Engineer: A tryptophan on one strand of the target, an exonuclease from Bacillota, meets the very tip of this 79-residue minibinder.

The target is: MQYIIMDLEWNNTYAKKADGYINEIIEIGAVKLDDELETVDTFSCIIRSQIGKKLRGSVKRLTHLTNDDISTGVPFTKAFSVFRKWVGTSETVVLTWGDGDIRVLIDNYKYLNGIRTIPFLSYYCDLQKYYQTKFKCDRSKQTGLLAAAQNLDIDPEVYIHHRALGDSMLTADIFKAMYDEPFFAANVIECNDDFYSKLLYKAKVIRNIDNPLVDKKRMEHICETCGRPCRQLTEWKFRGQFFRANFVCEQCSTTYAVGVRFRKMYDKVEYRKTVSVKEAEPITDNEEKGE

The starting binder is: MSHEQQFEMAIDFVEEAYPKLKKLAKNGELLPEEELNAIIRKVEANKSFYLRHYEDQESAIYKERIALINKVLKMLRSQ

Here is the predicted structure of the unmutated complex.
């Protein structure tokens, strides 16, 4: 078993063939570890843009890559062929910080080759998820690479930051520092058909309150002060991906603005609730005017 | 690429689109339907990413960015 820690940079560009926008890879960086987690090689490649013509301003600022870099880099097909050869034939776990990079790799491969199955991808681990699970992080927060390094007493300034190879090296150091064989084995995923189907599934926010997947028990509210059930003041309206309604605690005279989002995932429905205390709206007189 | 970088890319797309849409509206010009639908889908995906991953949704920065995204969506949908 070998370990390939990978990091990508990309540019968002329009692709006629995909009838929309794609995150086109412009740089691959990777570190290869042996079965004892020792660094045995590194890989770095700037990829010539085949779809887009110009980097977005934010991409240039964040990656320090230039339009010249993406116009003179290696074409994707060759870059991927060289990367695949560099990975070799050993059974491989690919590791990334967050699942964005593996989605982008698969999207680009599928776009250019017509199939979704990455030849060397036997197993996968999202190291951000691994980290957050191991250290019992708040599920609502995404731990950044630099923060994780600092929490493990790893100097993040050792490598050139915001570039693919440097970030992959820092990710490798974090992986080595937190590696626990039983815990890692529980967090590694086999890259079978279900892996690809789940990863490529486009999550959908449920917009219709009558959808059977809307769990009405999640749309109740309990007063944050006294613990009594609140009364719903307004009908649910769908705005900004949330069903929204106001609730009042009659005991405390507190009005809450409540938002609930249901998102259909591949194998579950995700639920999120937001609550804020609403200032009382001005009372408008009910007018008994003859009209 | 980090979530922070992805937030910046998402708002950059919207900020780039806004003046182009204003110019089209001023000139009485329309985007081709296929291009219009692709931009709508991208801006909607950008909004969804913010709603899903942005940590401090009470911040002024978040509210300003969501407001711009919504303004651009309204312009796109009214074409």

How do they fit together?

Analyst: All structures and binding changes here are computed predictions, not laboratory measurements. That tryptophan, W10, lies against binder M1, Q6 and M9. The binder's first helix also runs along target R56, S58 and L62, while its second covers Y14, D19 and Y21. This design begins as the current lead.

Engineer: Is the candidate with E8→N and A38→L a weaker or stronger partner for the target?

Analyst: Far weaker, by prediction. Binder E8, in helix 1, grazes target S58 and L62, and A38, in helix 2, rests on target Y14. Leucine may be too bulky there, but the candidate has no reliable placement, and neither swap can be blamed alone. Both are dropped.

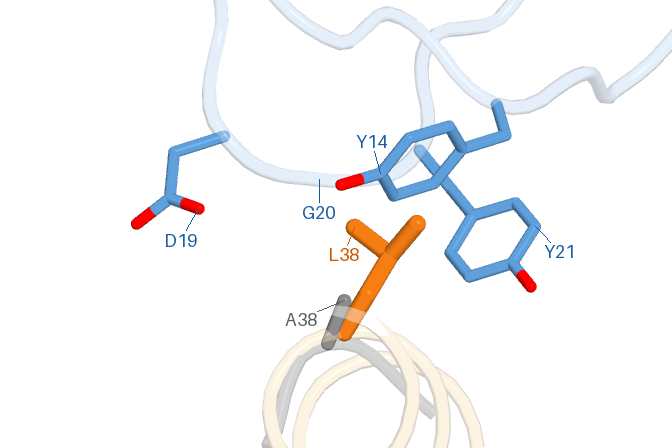
A38→L is overlaid on the earlier pose near target Y14, D19, G20 and Y21, with the old side chain gray, the new one orange and target residues blue. Each close-up shows one of several predicted models, with close polar atoms joined by dashes; the text goes by what most predictions agree on, which may be fewer bonds.

Engineer: Is the F13→V candidate predicted to bind more strongly?

Analyst: No, it is predicted to bind far more weakly, so F13 stays. Its ring extends from helix 1 onto target Y21 and R56. Valine probably cannot span that gap, and no dependable bound arrangement emerges.

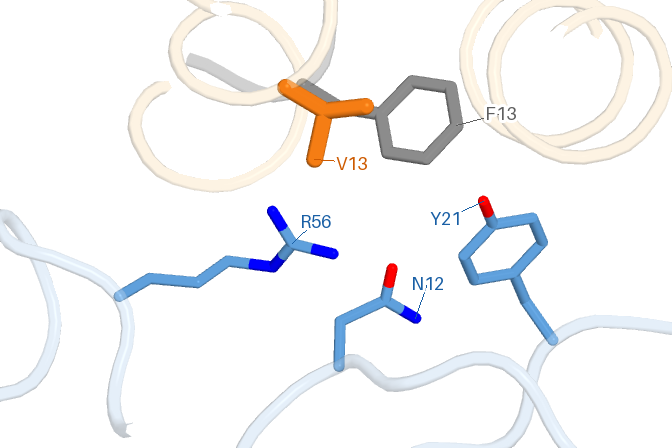
F13→V is shown with target N12, Y21 and R56.

Engineer: Do Q6→I and K42→Y compromise recognition of the target?

Analyst: Yes, predicted recognition suffers badly, and both are discarded. In the current lead, Q6 lies against target W10 and K42 against target Y21. A branched isoleucine or broad ring may fit poorly where flexible polar chains sit, though the candidate's position is too uncertain to tell.

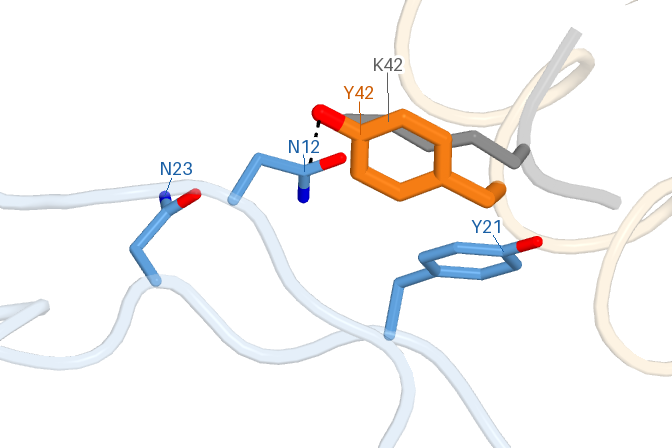
K42→Y is shown with target N12, Y21 and N23.

Engineer: Do E34→Y and R41→H, both in helix 2, improve recognition?

Analyst: No, modelled recognition is about the same, so the current lead stands. Y34 removes a negative charge near target D19 and brushes Y14. However, H41 gives up arginine's salt bridge and hydrogen bond to D19. The relief and the loss may cancel.

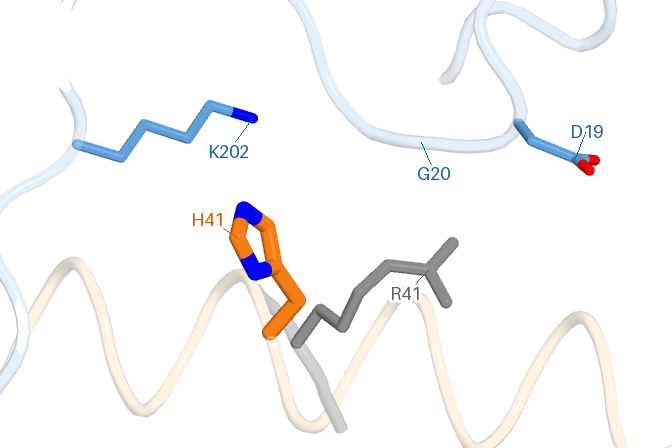
R41→H appears with target D19, G20 and K202.

Engineer: Is R52→V likely to make the binder stickier?

Analyst: No, it is expected to be less sticky, so R52 stays. This helix 2 arginine sits near the like charge of target R263. Valine nestles against R263, and a hydrogen bond involving backbone forms with target R272. That sounds favorable, but the binder also shifts, and the local contacts don't explain the decline.

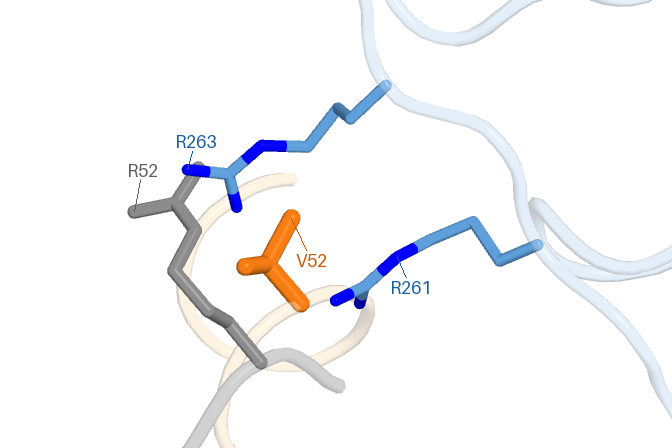
R52→V appears with target R261 and R263.

Engineer: Do Q6→V and R41→H make a weaker or stronger partner?

Analyst: A far weaker one, as computed, with no trustworthy placement, so neither is kept. The swaps replace the glutamine on target W10 and the arginine paired with target D19. Since H41 is tolerated alongside Y34, suspicion falls on the branched side chain at position 6, though no candidate isolates it.

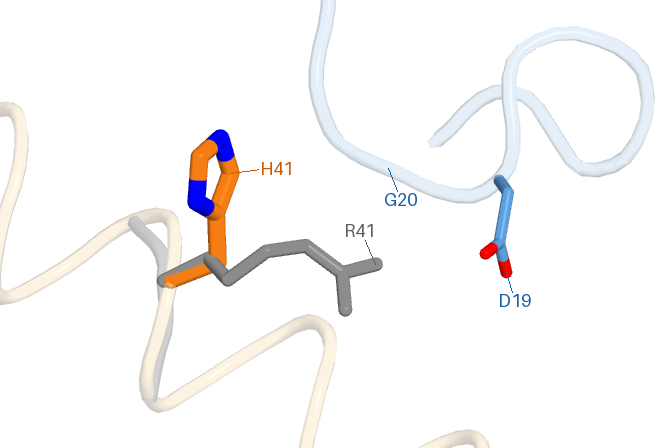
R41→H is overlaid on the earlier pose beside target D19 and G20.

Engineer: Is the candidate with D12→E and E34→K predicted to bind more strongly?

Analyst: Yes, predicted binding is stronger, and it becomes the current lead. Binder D12 simply rests on target S58, whereas the longer E12 hydrogen-bonds to that serine and to the backbone of G57 and S58. K34 turns a repulsion with target D19 into a salt bridge, although binder R41 loses its own bridge there. Either swap, or both, could supply the gain.

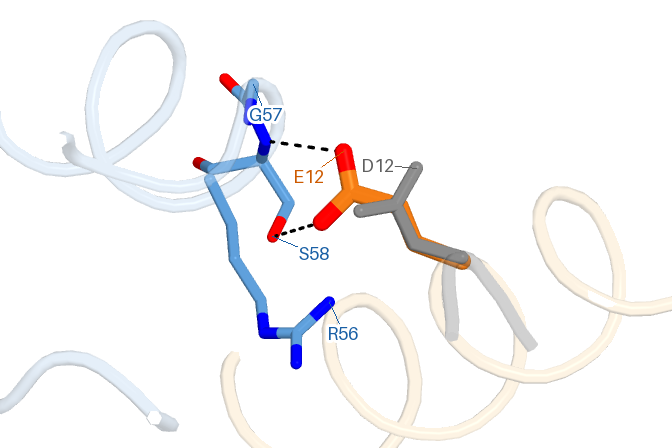
D12→E is shown with target R56, G57 and S58.

Engineer: Does R77→Y, in helix 3, compromise recognition?

Analyst: No, predicted recognition improves, and Y77 joins the current lead. The arginine sits near target R207, another positive charge. Tyrosine instead lies against target F242, R272 and T274, with a backbone-mediated hydrogen bond to R244. The binder shifts, bringing L30 and L31 to target R239, moving M9 from target W10 to R56, and separating R52 from target R263. Both the packing and the reduced repulsion plausibly help.

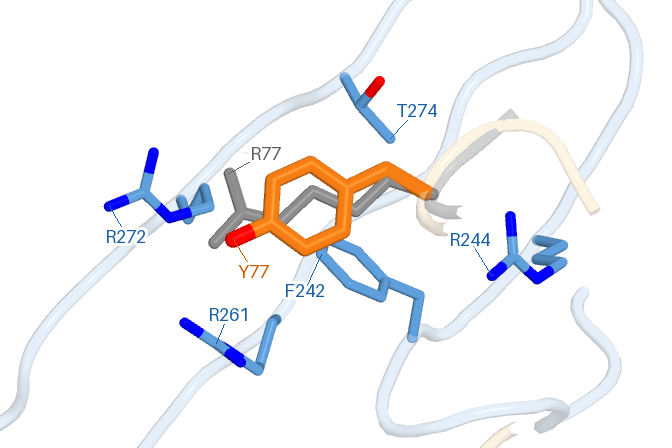
R77→Y is shown with target F242, R244, R261, R272 and T274, with the old binder overlaid on the new pose.

Engineer: Do L30→Q and L31→S confer improved recognition?

Analyst: No, modelled recognition worsens sharply, so both loop leucines stay. L30 leans on target R239, and L31 shares a backbone hydrogen bond with it. The candidate has no convincing docked position. Polar replacements may remove packing or unsettle the binder's loop.

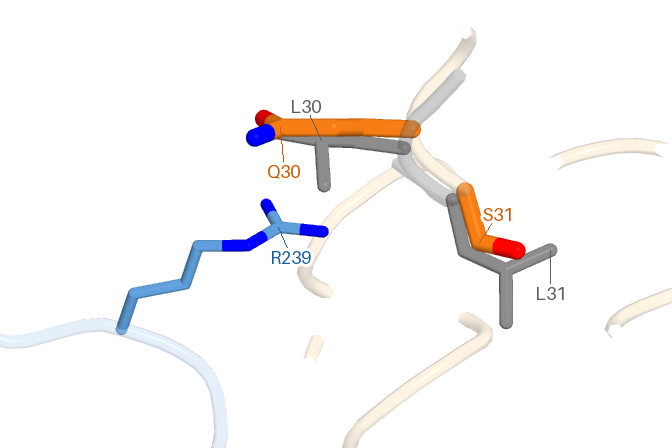
L30→Q and L31→S are overlaid on the earlier pose beside target R239.

Engineer: Are N37→H and S78→M likely to make the binder stickier?

Analyst: No, expected binding is about unchanged, and neither is adopted. Both firm up glancing contacts: H37 touches and hydrogen-bonds to target Q241, and M78 settles on target S276. Meanwhile, binder R41 loses its hydrogen bond to the backbone of target D19, which may offset the additions.

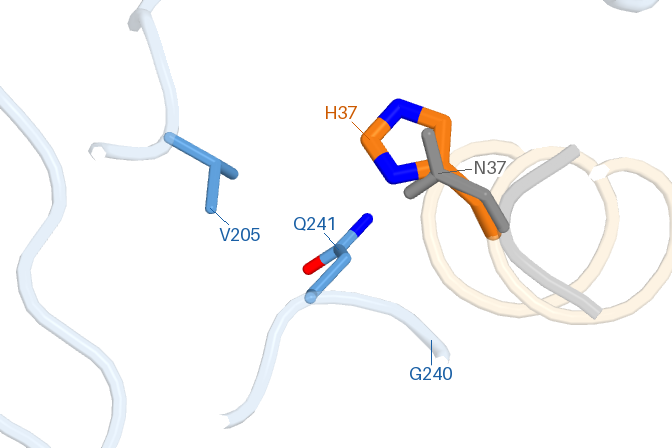
N37→H appears with target V205, G240 and Q241.

Engineer: Is the candidate with M1→V and E12→L a weaker or stronger partner?

Analyst: Much weaker, by prediction, so the current lead holds. V1 keeps the backbone pairing with target L8 and contact with W10, and adds E9, but loses the hydrogen bond to D101. L12 only skims target R56 and S58, and its side chain cannot make glutamate's hydrogen bonds. These lost polar links probably matter, in unknown shares.

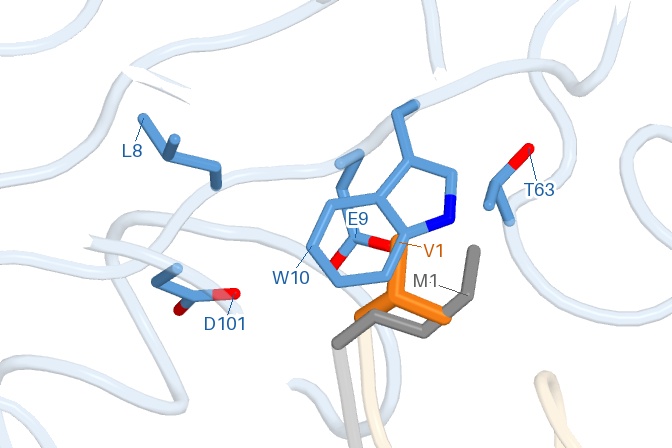
M1→V is shown with target L8, E9, W10, T63 and D101.

Engineer: Is the candidate with K42→Q and H53→N predicted to bind more strongly?

Analyst: Yes, computed binding is stronger, and both helix 2 swaps enter the current lead. K42 rests against target N12 and Y21, while Q42 keeps Y21 and hydrogen-bonds to N12. Position 53 touches target Q142 either way. An amide can both donate and accept hydrogen bonds, making Q42 a plausible cause, but the swaps come together.

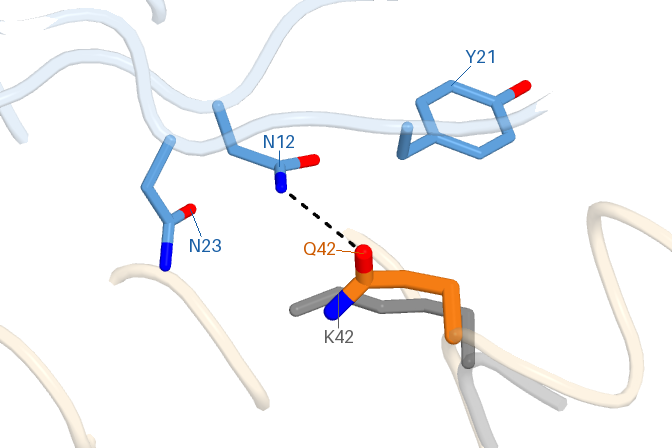
K42→Q is shown with target N12, Y21 and N23.

Engineer: Does Y54→W compromise recognition?

Analyst: No, predicted recognition is essentially unaffected, and Y54 stays. Neither ring holds a lasting target contact from this loop. Nearby, binder R52 and E55 gain backbone hydrogen bonds with target Q142 and K141, respectively, without evident benefit.

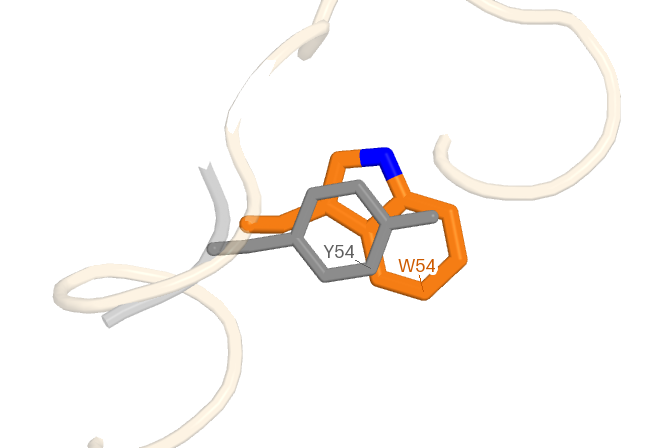
Y54→W is shown with no target residue close enough to draw.

Engineer: Do R52→E and S78→K improve recognition?

Analyst: No, modelled recognition is comparable, and neither is carried forward. Position 52 only grazes target S140 and Q142 with either charge, which may explain the tolerance. K78 trades serine's faint touch on target R244 for contact with S276, while binder E33 loses its hydrogen bond to the backbone of target G240.

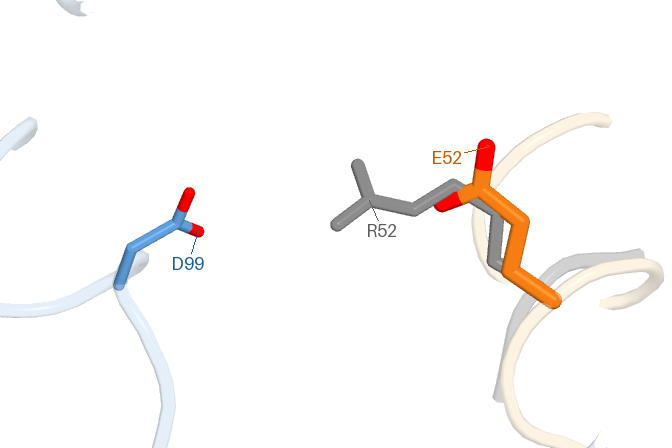
R52→E appears with target D99.

Engineer: Are H3→Q and N53→H likely to make the binder stickier?

Analyst: No, expected binding is much the same, so the current lead remains. Position 3, in helix 1, brushes target Q128 and Q142 before and after, and position 53 stays against Q142. Restoring H53 at no apparent cost hints that Q42 drives the earlier gain, though the accompanying Q3 leaves doubt.

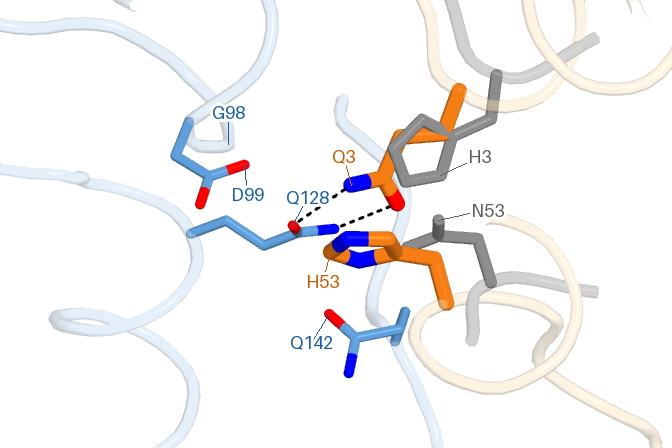
H3→Q and N53→H appear with target G98, D99, Q128 and Q142.

Engineer: Which candidate is best overall?

Analyst: The one carrying D12→E, E34→K, K42→Q, H53→N and R77→Y, which is predicted to bind far better than the start.

Its sequence is: MSHEQQFEMAIEFVEEAYPKLKKLAKNGELLPEKELNAIIRQVEANKSFYLRNYEDQESAIYKERIALINKVLKMLYSQ

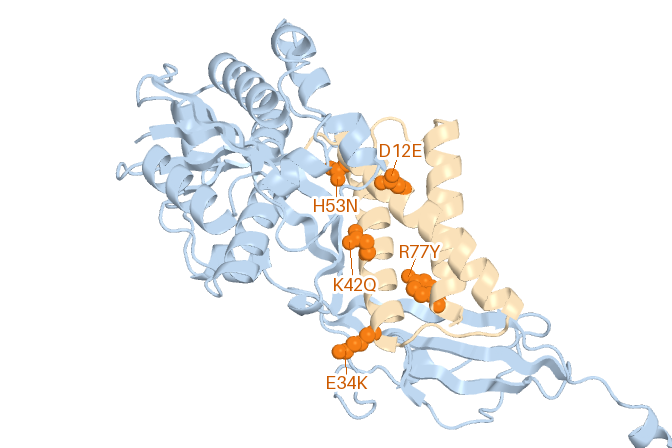
The whole final complex shows the target in pale blue and the binder in pale orange, with side chains that differ from the start as orange spheres.

Engineer: What does this target want from a binder?

Analyst: For packing, the predictions favor aromatic rings at binder positions 13 and 77, each supported by a single swap: F13 against target Y21 and R56, and Y77 against target F242, R272 and T274. Paired swaps suggest keeping M1 and Q6 on target W10, a small A38, and the loop leucines beside target R239.

For polar contacts, again judging from pairs, they favor a glutamate at 12 reaching target G57 and S58, a positive charge at 34 facing target D19, and an amide at 42 meeting target N12. Positions 3, 53, 54 and 78 appear tolerant of the swaps tried.

They argue against shrinking F13, against valine at 52 in the starting design, and, less directly, against branched hydrophobic residues at 1, 6, 12 or 38 and polar ones at 30 and 31. Extra contacts alone do not ensure stronger predicted binding, since a swap can move the binder or cost a bond elsewhere.